Side-chain replacements in a nanobody directed at holo-[acyl-carrier-protein] synthase

The target was holo-[acyl-carrier-protein] synthase, the enzyme that attaches a phosphopantetheine arm to acyl carrier protein.

Target sequence: MAIGVDIEDIERFKGKSEDFFNRVFTDLELEYCFKYSKPESHLAARFCAKEAVVKALTALDIENVSYKDIEVFHNEKHCPQIRILKPIDKNIIFQLSLSHDRTKAIAFVTAQEQ

Starting sequence of the binder, a 123-residue nanobody: QLQLQESGPGLVKPSETLSLTCTVSGGSILVPRKAWGWIRQPPGKGLEWIGHIDNIMDPYYNPSLENRVTISVDTSKNQFSLKLSSVTAADTAVYYCARGRSPGPGALLPDYRGQGTLVTVSS

A model of the two together, with the target as the first chain:
Amino acid sequence: MAIGVDIEDIERFKGKSEDFFNRVFTDLELEYCFKYSKPESHLAARFCAKEAVVKALTALDIENVSYKDIEVFHNEKHCPQIRILKPIDKNIIFQLSLSHDRTKAIAFVTAQEQ
Amino acid sequence: QLQLQESGPGLVKPSETLSLTCTVSGGSILVPRKAWGWIRQPPGKGLEWIGHIDNIMDPYYNPSLENRVTISVDTSKNQFSLKLSSVTAADTAVYYCARGRSPGPGALLPDYRGQGTLVTVSS
């Protein structure tokens, strides 16, 4: 089992270009985040999740996974989950937890090879 | 395989702007946990970090150069660039574009580097 964690200032996601958002986040993620009046906290949390996933995958010797290959979605219980949109050689089960306060977002990820 | 290639004029007149482009092939510049930047080596001297951009496209510059330097990114072309304004003969150097890790505002720790391009500042 591998873990990853990432923390980011929410402010860093204000004023980023549309090109940056479209190249980092999937259409599903952008649709979700921009339903909120302050989308930057949700964007920061998803960025943290993508960074945490890459840290965990690197520990499992899995490379060449870009930001847009990693999608945060919500299951039928409205819990955030990870899926990888690119084929990888291993079957991996992810668990994800997100949190934020007024200024920072954090994501914690476990990655378990089956 | 990842490759970085510098391009731009090799001769720049004093007081003008030095402008270089780094073209990245074999990988995206929007990769997690990596930073992209510029280093240079003046004749007979060691390597000097110029600046870099981090994984969310925020720039960090060497304080001795920060008033004259701009690094920008064109993600659609998978390129990043250097502009160094008001150049003098002291800016004559071999310029390298590089990828590396940046643990914050400190200098770039390269893991891939271009072959370098000589830029001469002369009348």

The site on the target was largely helical. It combined nonpolar and aromatic residues (F13, F20, V24, F47, V54, Y67) with basic ones (R12, K16, R23, K55) and acidic ones (E8, D19, E51). Residues are numbered sequentially along each chain, without an antibody numbering scheme.

All structures and binding outcomes described here were computed, and none was measured. Each variant made a single replacement in the running best, initially the starting design, and was compared with it.

1. N55P replaced a CDR2 asparagine that hydrogen-bonded to target E51 and Y67. Predicted binding placed the variant above the running best, and it was carried forward. The proline gave up both hydrogen bonds and rested against target Y67. Its ring restricts the backbone, and may have held the loop in a shape suited to the site.

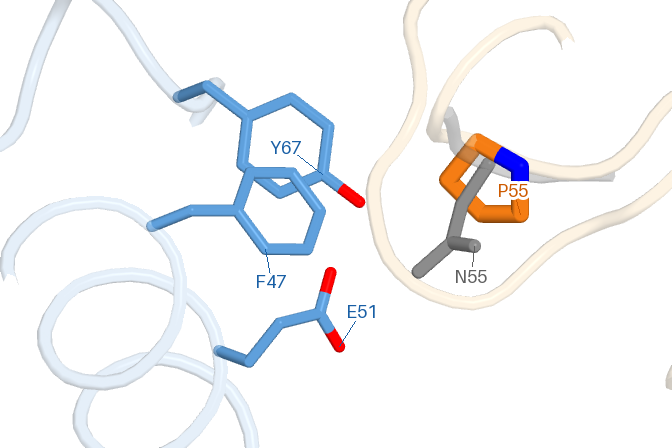
N55P beside target F47, E51 and Y67, with the old side chain gray, the new one orange and target residues blue. Here and below, any dashes link polar atoms that lie close in one sampled model; some don't hold up in repeat predictions, and the text doesn't count them.

2. L30I altered a CDR1 leucine that lay against target R23. The variant's predicted binding was judged better, and it became the running best. Isoleucine kept that contact and also reached target Y67, suggesting that its branching fitted the space between the two residues more closely.

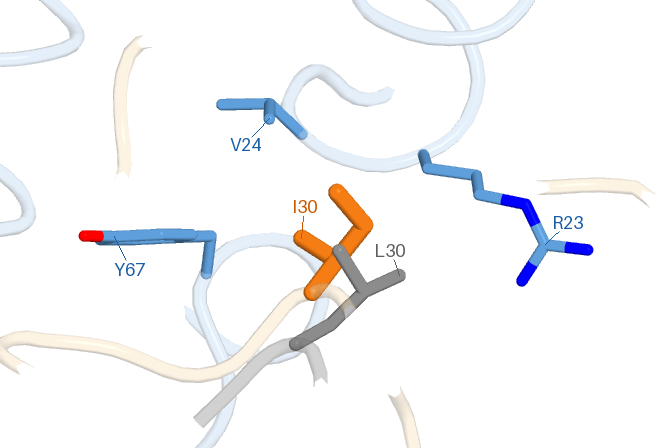
L30I with target R23, V24 and Y67.

3. A107G removed the methyl group of a CDR3 alanine that had no stable contact with the target. The resulting binder was predicted to match the running best, and alanine was retained. Glycine made no stable contact either, so the methyl group probably contributed little.

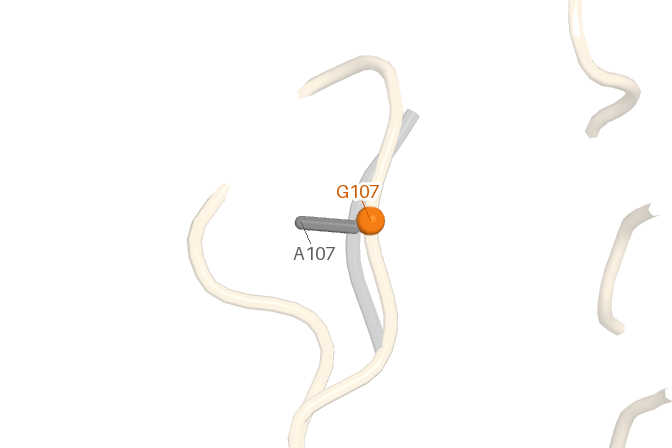
A107G, with no target residue near enough to be drawn.

4. P55M exchanged the CDR2 proline resting on target Y67 for a long, flexible side chain. This lowered predicted affinity, and proline stayed. Methionine only grazed target E8, F20, F47, E51 and Y67, while binder Y60 lost a hydrogen bond to target R12. Scattered light contacts apparently could not substitute for the compact ring.

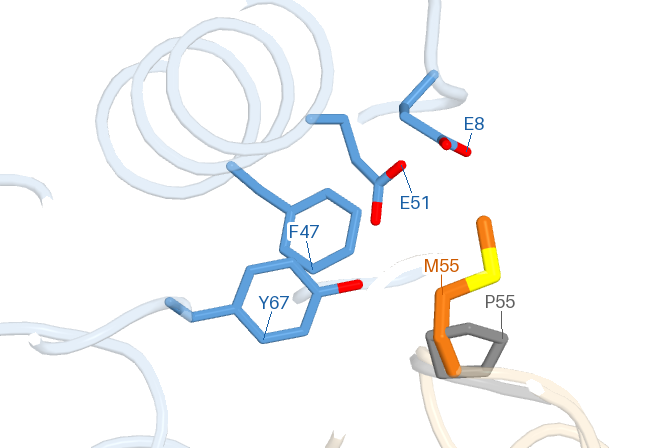
P55M with target E8, F47, E51 and Y67.

5. D54Q put a longer, neutral amide in place of the CDR2 aspartate that formed a salt bridge with target R12. The prediction ranked it far below the running best, and it was set aside. The variant could not be positioned reliably on the target, so loss of the charge pair was a plausible cause that no modelled contacts could confirm.

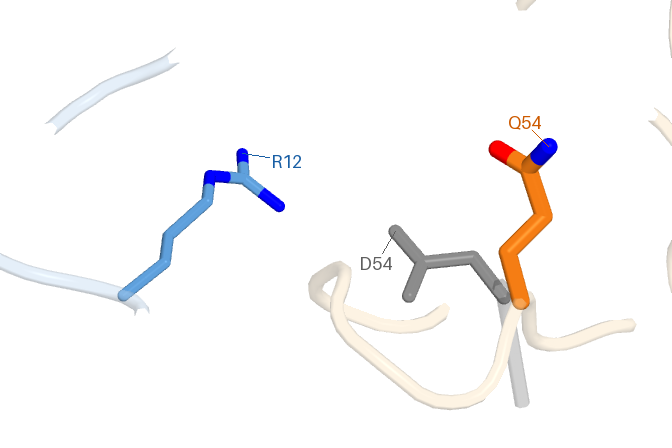
D54Q with target R12.

6. W36F reduced the size of a CDR1 aromatic residue that made no sustained target contact. Computed binding was judged better, and the replacement was kept. Phenylalanine also lacked such contact, but binder S28 and N78 gained hydrogen bonds to target R23, while binder I56 lost contact with target E8. The benefit was presumably indirect, perhaps arising from repacking beneath CDR1.

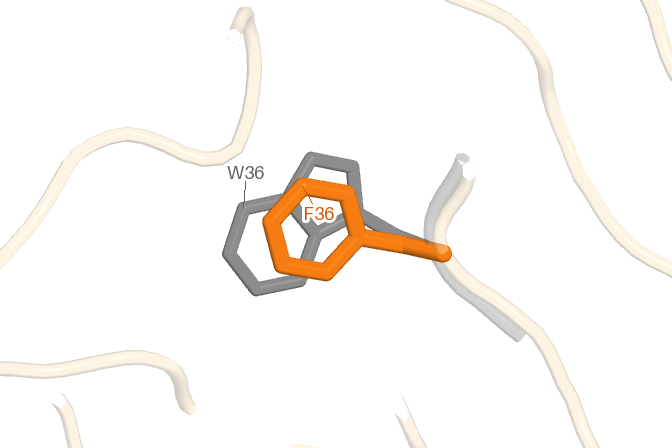
W36F, with no target residue within drawing distance.

7. I56A shortened a CDR2 isoleucine that nestled against target R12, F13 and F47 and made a backbone hydrogen bond with target K16. This binder underperformed the running best in predicted binding and was dropped. Alanine retained the hydrogen bond and the F47 contact alone. Binder Y60 also lost its bond to target R12, and a new contact between binder I30 and target V24 seemingly did not repay the lost packing.

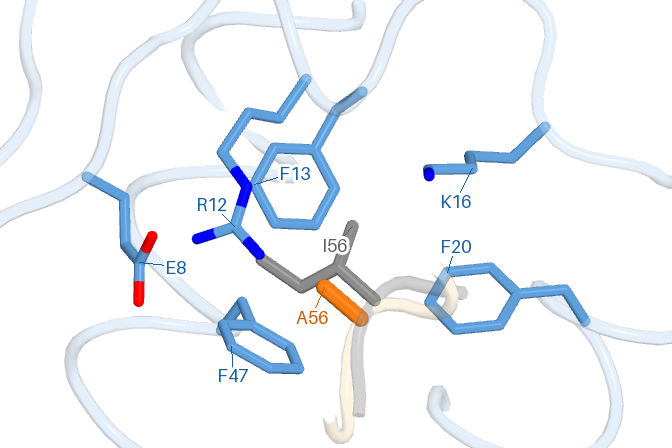
I56A among target E8, R12, F13, K16, F20 and F47.

8. P55K placed a positive charge where the binder's proline met target Y67. Predicted affinity fell sharply, and the variant was not kept. The lysine formed a salt bridge with target E8 and lay along F47 and E51, while binder R33 and I56 gained contacts with target T58 and E8, respectively. These gains were probably outweighed by losing the rigid ring, its Y67 contact and the bond from binder Y60 to target R12.

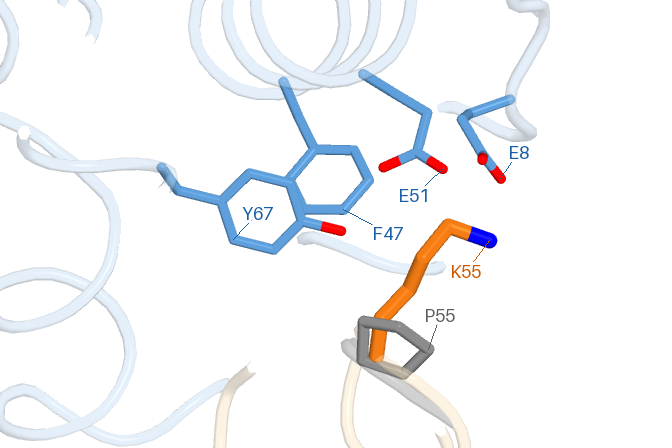
P55K with target E8, F47, E51 and Y67.

9. M57W enlarged the CDR2 methionine that leaned on target F20. Modelled binding placed it far below the running best, so methionine remained. Tryptophan touched target D19 and F20, binder I56 reached F20, and binder T75 gained a hydrogen bond to target R23. However, binder S28 and N78 lost their bonds to R23, suggesting that the bulky ring disturbed the neighboring interface.

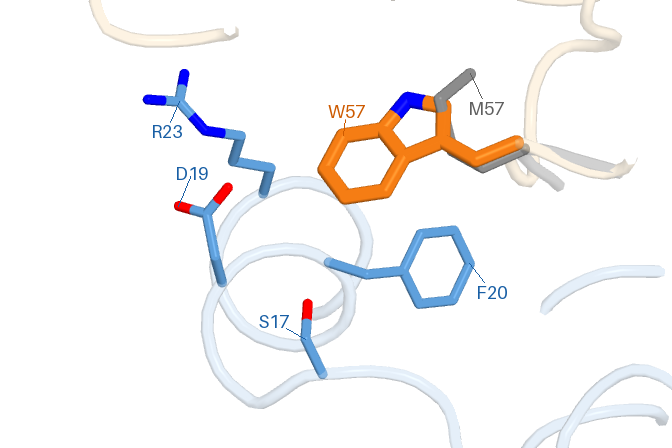
M57W with target S17, D19, F20 and R23.

10. D54S substituted a small hydroxyl side chain for the binder aspartate paired with target R12. Its predicted binding was judged much worse, and aspartate was retained. Serine made no lasting target contact, although binder D58 now packed against R12. Together with D54Q, this pointed to a need for the negative charge.

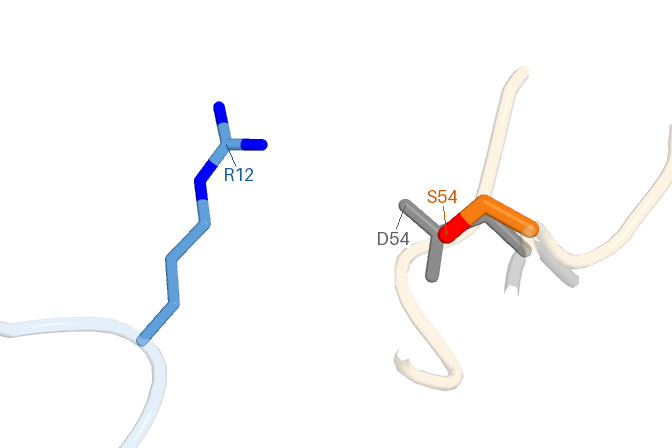
D54S with target R12.

11. Y60D replaced the CDR2 tyrosine that hydrogen-bonded to target R12. This variant was expected to bind less well than the running best and was discarded. Aspartate held no stable target contact, though binder I56 gained one with target E8. Despite a charge complementary to arginine, the new side chain was probably too short to reach it.

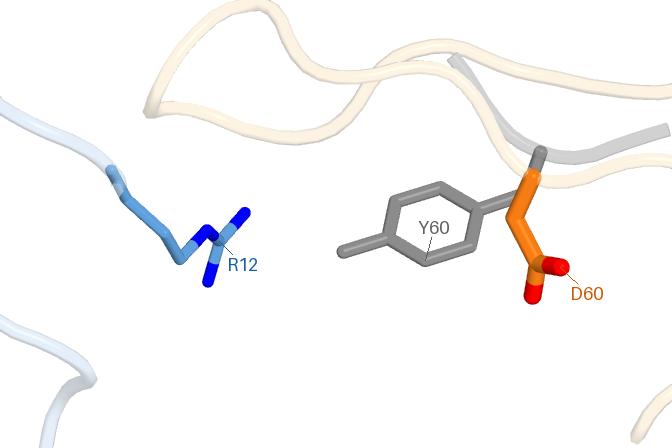
Y60D with target R12.

12. P32Y introduced a large aromatic ring at the CDR1 proline seated against target V54, S66 and Y67. The replacement greatly lowered computed affinity and was not adopted. No dependable binding arrangement emerged. Tyrosine may have been too large for the space, or the loop may have needed proline's constraint.

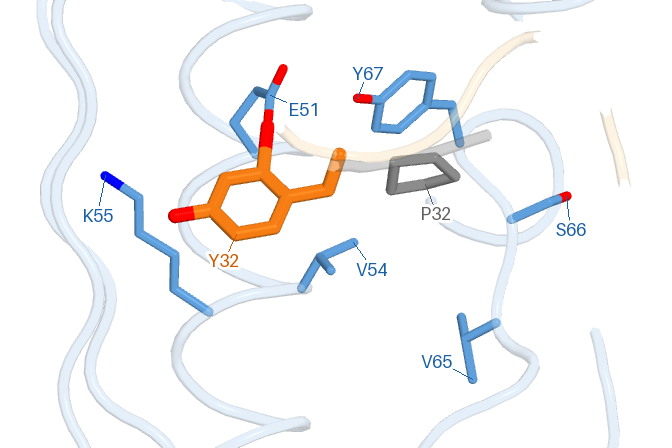
P32Y among target E51, V54, K55, V65, S66 and Y67.

13. I29E put an acid in place of a CDR1 isoleucine that only brushed target R23. The calculation ranked it far below the running best, which stood. Glutamate likewise just skimmed R23, and binder S28 and N78 lost their hydrogen bonds to that arginine. The isoleucine may therefore have supported the loop through nonpolar packing within the binder.

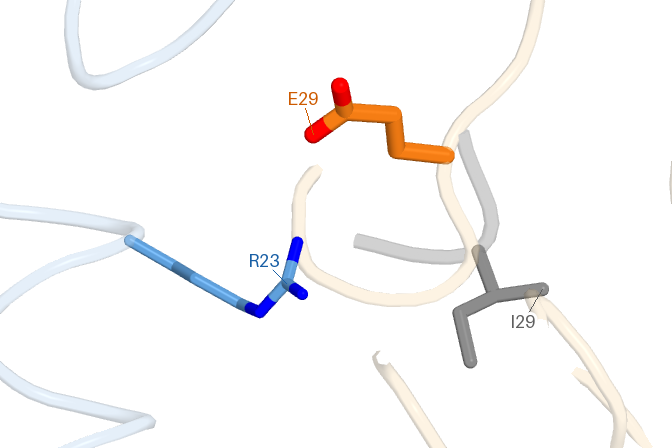
I29E near target R23, with the old binder laid onto the new pose.

14. M57L exchanged the binder methionine on target F20 for a branched residue of similar size. Predicted binding was judged about equivalent, and methionine was kept. Leucine preserved the F20 contact, although binder Y60 lost its bond to target R12. A medium-sized nonpolar side chain appeared sufficient here.

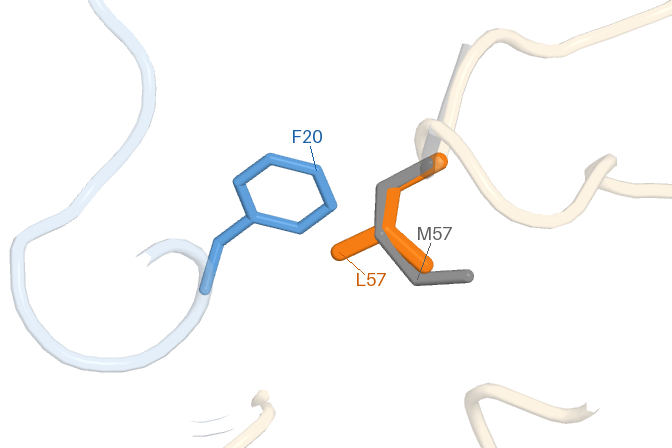
M57L with target F20.

15. I30N brought a polar amide to the CDR1 position lying against target R23 and Y67. This binder fell far short of the running best in predicted binding and was rejected. Asparagine still touched R23 and hydrogen-bonded to it, including to its backbone, while binder R33 and I56 gained contacts with target Y67 and F20, respectively. Yet position 30 no longer met Y67, and binder S28, T75 and N78 all lost bonds to R23, which probably cost more than the new contacts supplied.

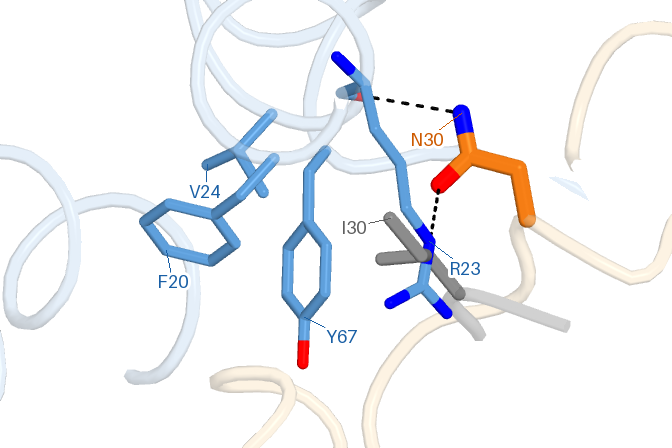
I30N with target F20, R23, V24 and Y67.

16. I56D placed a carboxylate where the binder's isoleucine contacted target R12, F13, K16 and F47. Predicted affinity dropped steeply, and isoleucine stayed. The complex could not be modelled with confidence. A likely explanation was the cost of burying a charge beside two phenylalanines, even with basic residues nearby.

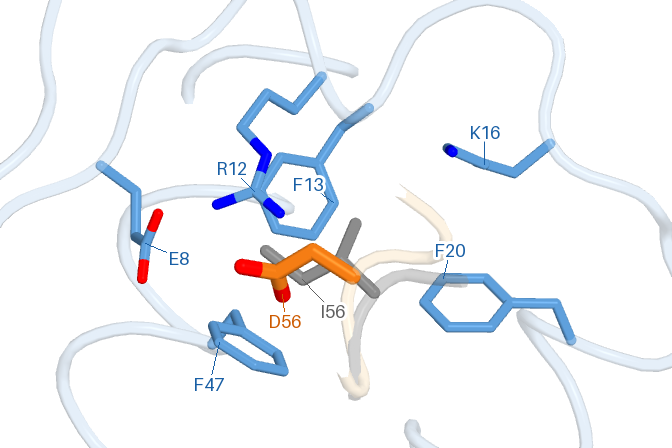
I56D laid onto the earlier design's pose, among target E8, R12, F13, K16, F20 and F47.

17. I56L replaced the same isoleucine, with the same target partners, by its isomer. Computed binding placed it roughly level with the running best, which was left unchanged. Leucine kept the packing against target R12, F13 and F47 and the backbone bond with K16, and added target F20. Nonpolar bulk seemed to matter more than exact branching.

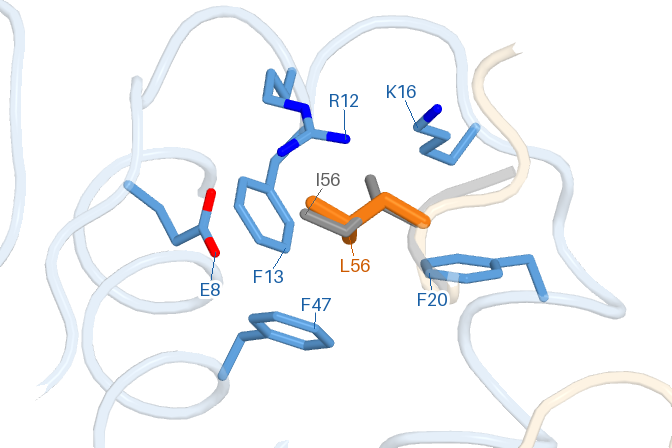
I56L among target E8, R12, F13, K16, F20 and F47.

18. P55L substituted a larger aliphatic residue for the binder proline on target Y67. Its modelled binding was judged far worse, and it was not carried forward. No reliable placement was obtained, so contacts could not explain the result. As with methionine, nonpolar character alone appeared insufficient at this position.

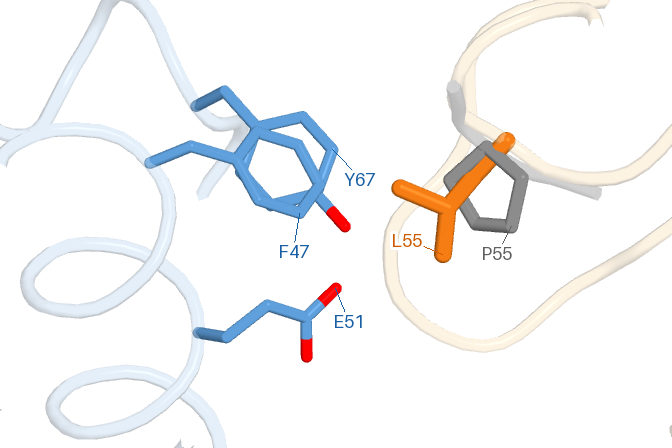
P55L with target F47, E51 and Y67.

19. P55N returned the binder proline on target Y67 to the starting asparagine. This binder was predicted to underperform the running best, and proline was retained. The hydrogen bonds to target E51 and Y67 reappeared, and binder I56 gained contact with target E8. In agreement with the first variant, proline's shape and rigidity seemed worth more than those bonds.

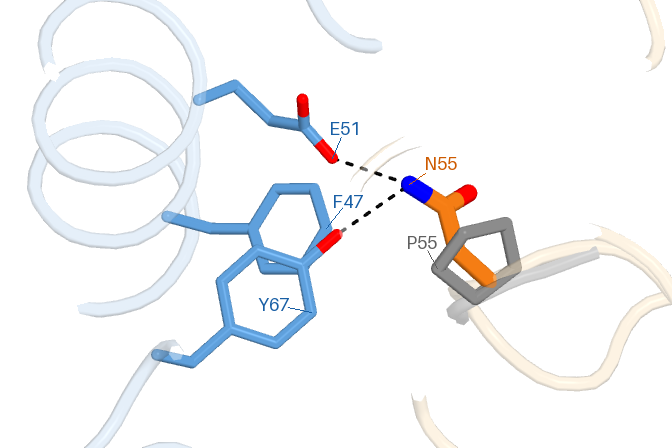
P55N with target F47, E51 and Y67.

The best design overall was variant 6, which carried N55P, L30I and W36F. Its predicted binding was far better than that of the starting design, and its interface was modelled with confidence.

Final sequence: QLQLQESGPGLVKPSETLSLTCTVSGGSIIVPRKAFGWIRQPPGKGLEWIGHIDPIMDPYYNPSLENRVTISVDTSKNQFSLKLSSVTAADTAVYYCARGRSPGPGALLPDYRGQGTLVTVSS

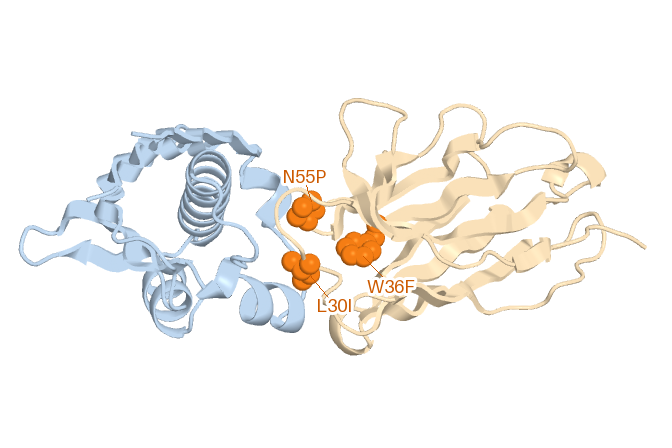
The whole final complex, with the target pale blue, the binder pale orange and side chains that differ from the start as orange spheres.

Taken together, the predictions favored an interface carried by CDR1 and CDR2, with help from the framework. In CDR2 they favored aspartate at binder position 54 to pair with target R12, accompanied by the long reach of binder Y60. Binder D58 formed salt bridges with target R12 and K16 but was never varied. Binder position 56 was best served by isoleucine or leucine against target F13 and F47, and position 57 by methionine or leucine against target F20. At position 55, proline against target Y67 ranked above every alternative tried.

In CDR1 the predictions favored isoleucine at position 30, spanning target R23 and Y67, and proline at position 32 against target V54, S66 and Y67. They also favored binder I29 and F36, which had little or no direct contact but may have helped binder S28 and framework N78 to hydrogen-bond to target R23.

The predictions disfavored large aromatic residues at binder positions 32 and 57, acids at 29, 56 and 60, neutral replacements at 54, a polar amide at 30, longer side chains at 55 and truncation at 56. New hydrogen bonds or salt bridges did not by themselves improve predicted binding when they came at the expense of existing packing or the bonds around target R23.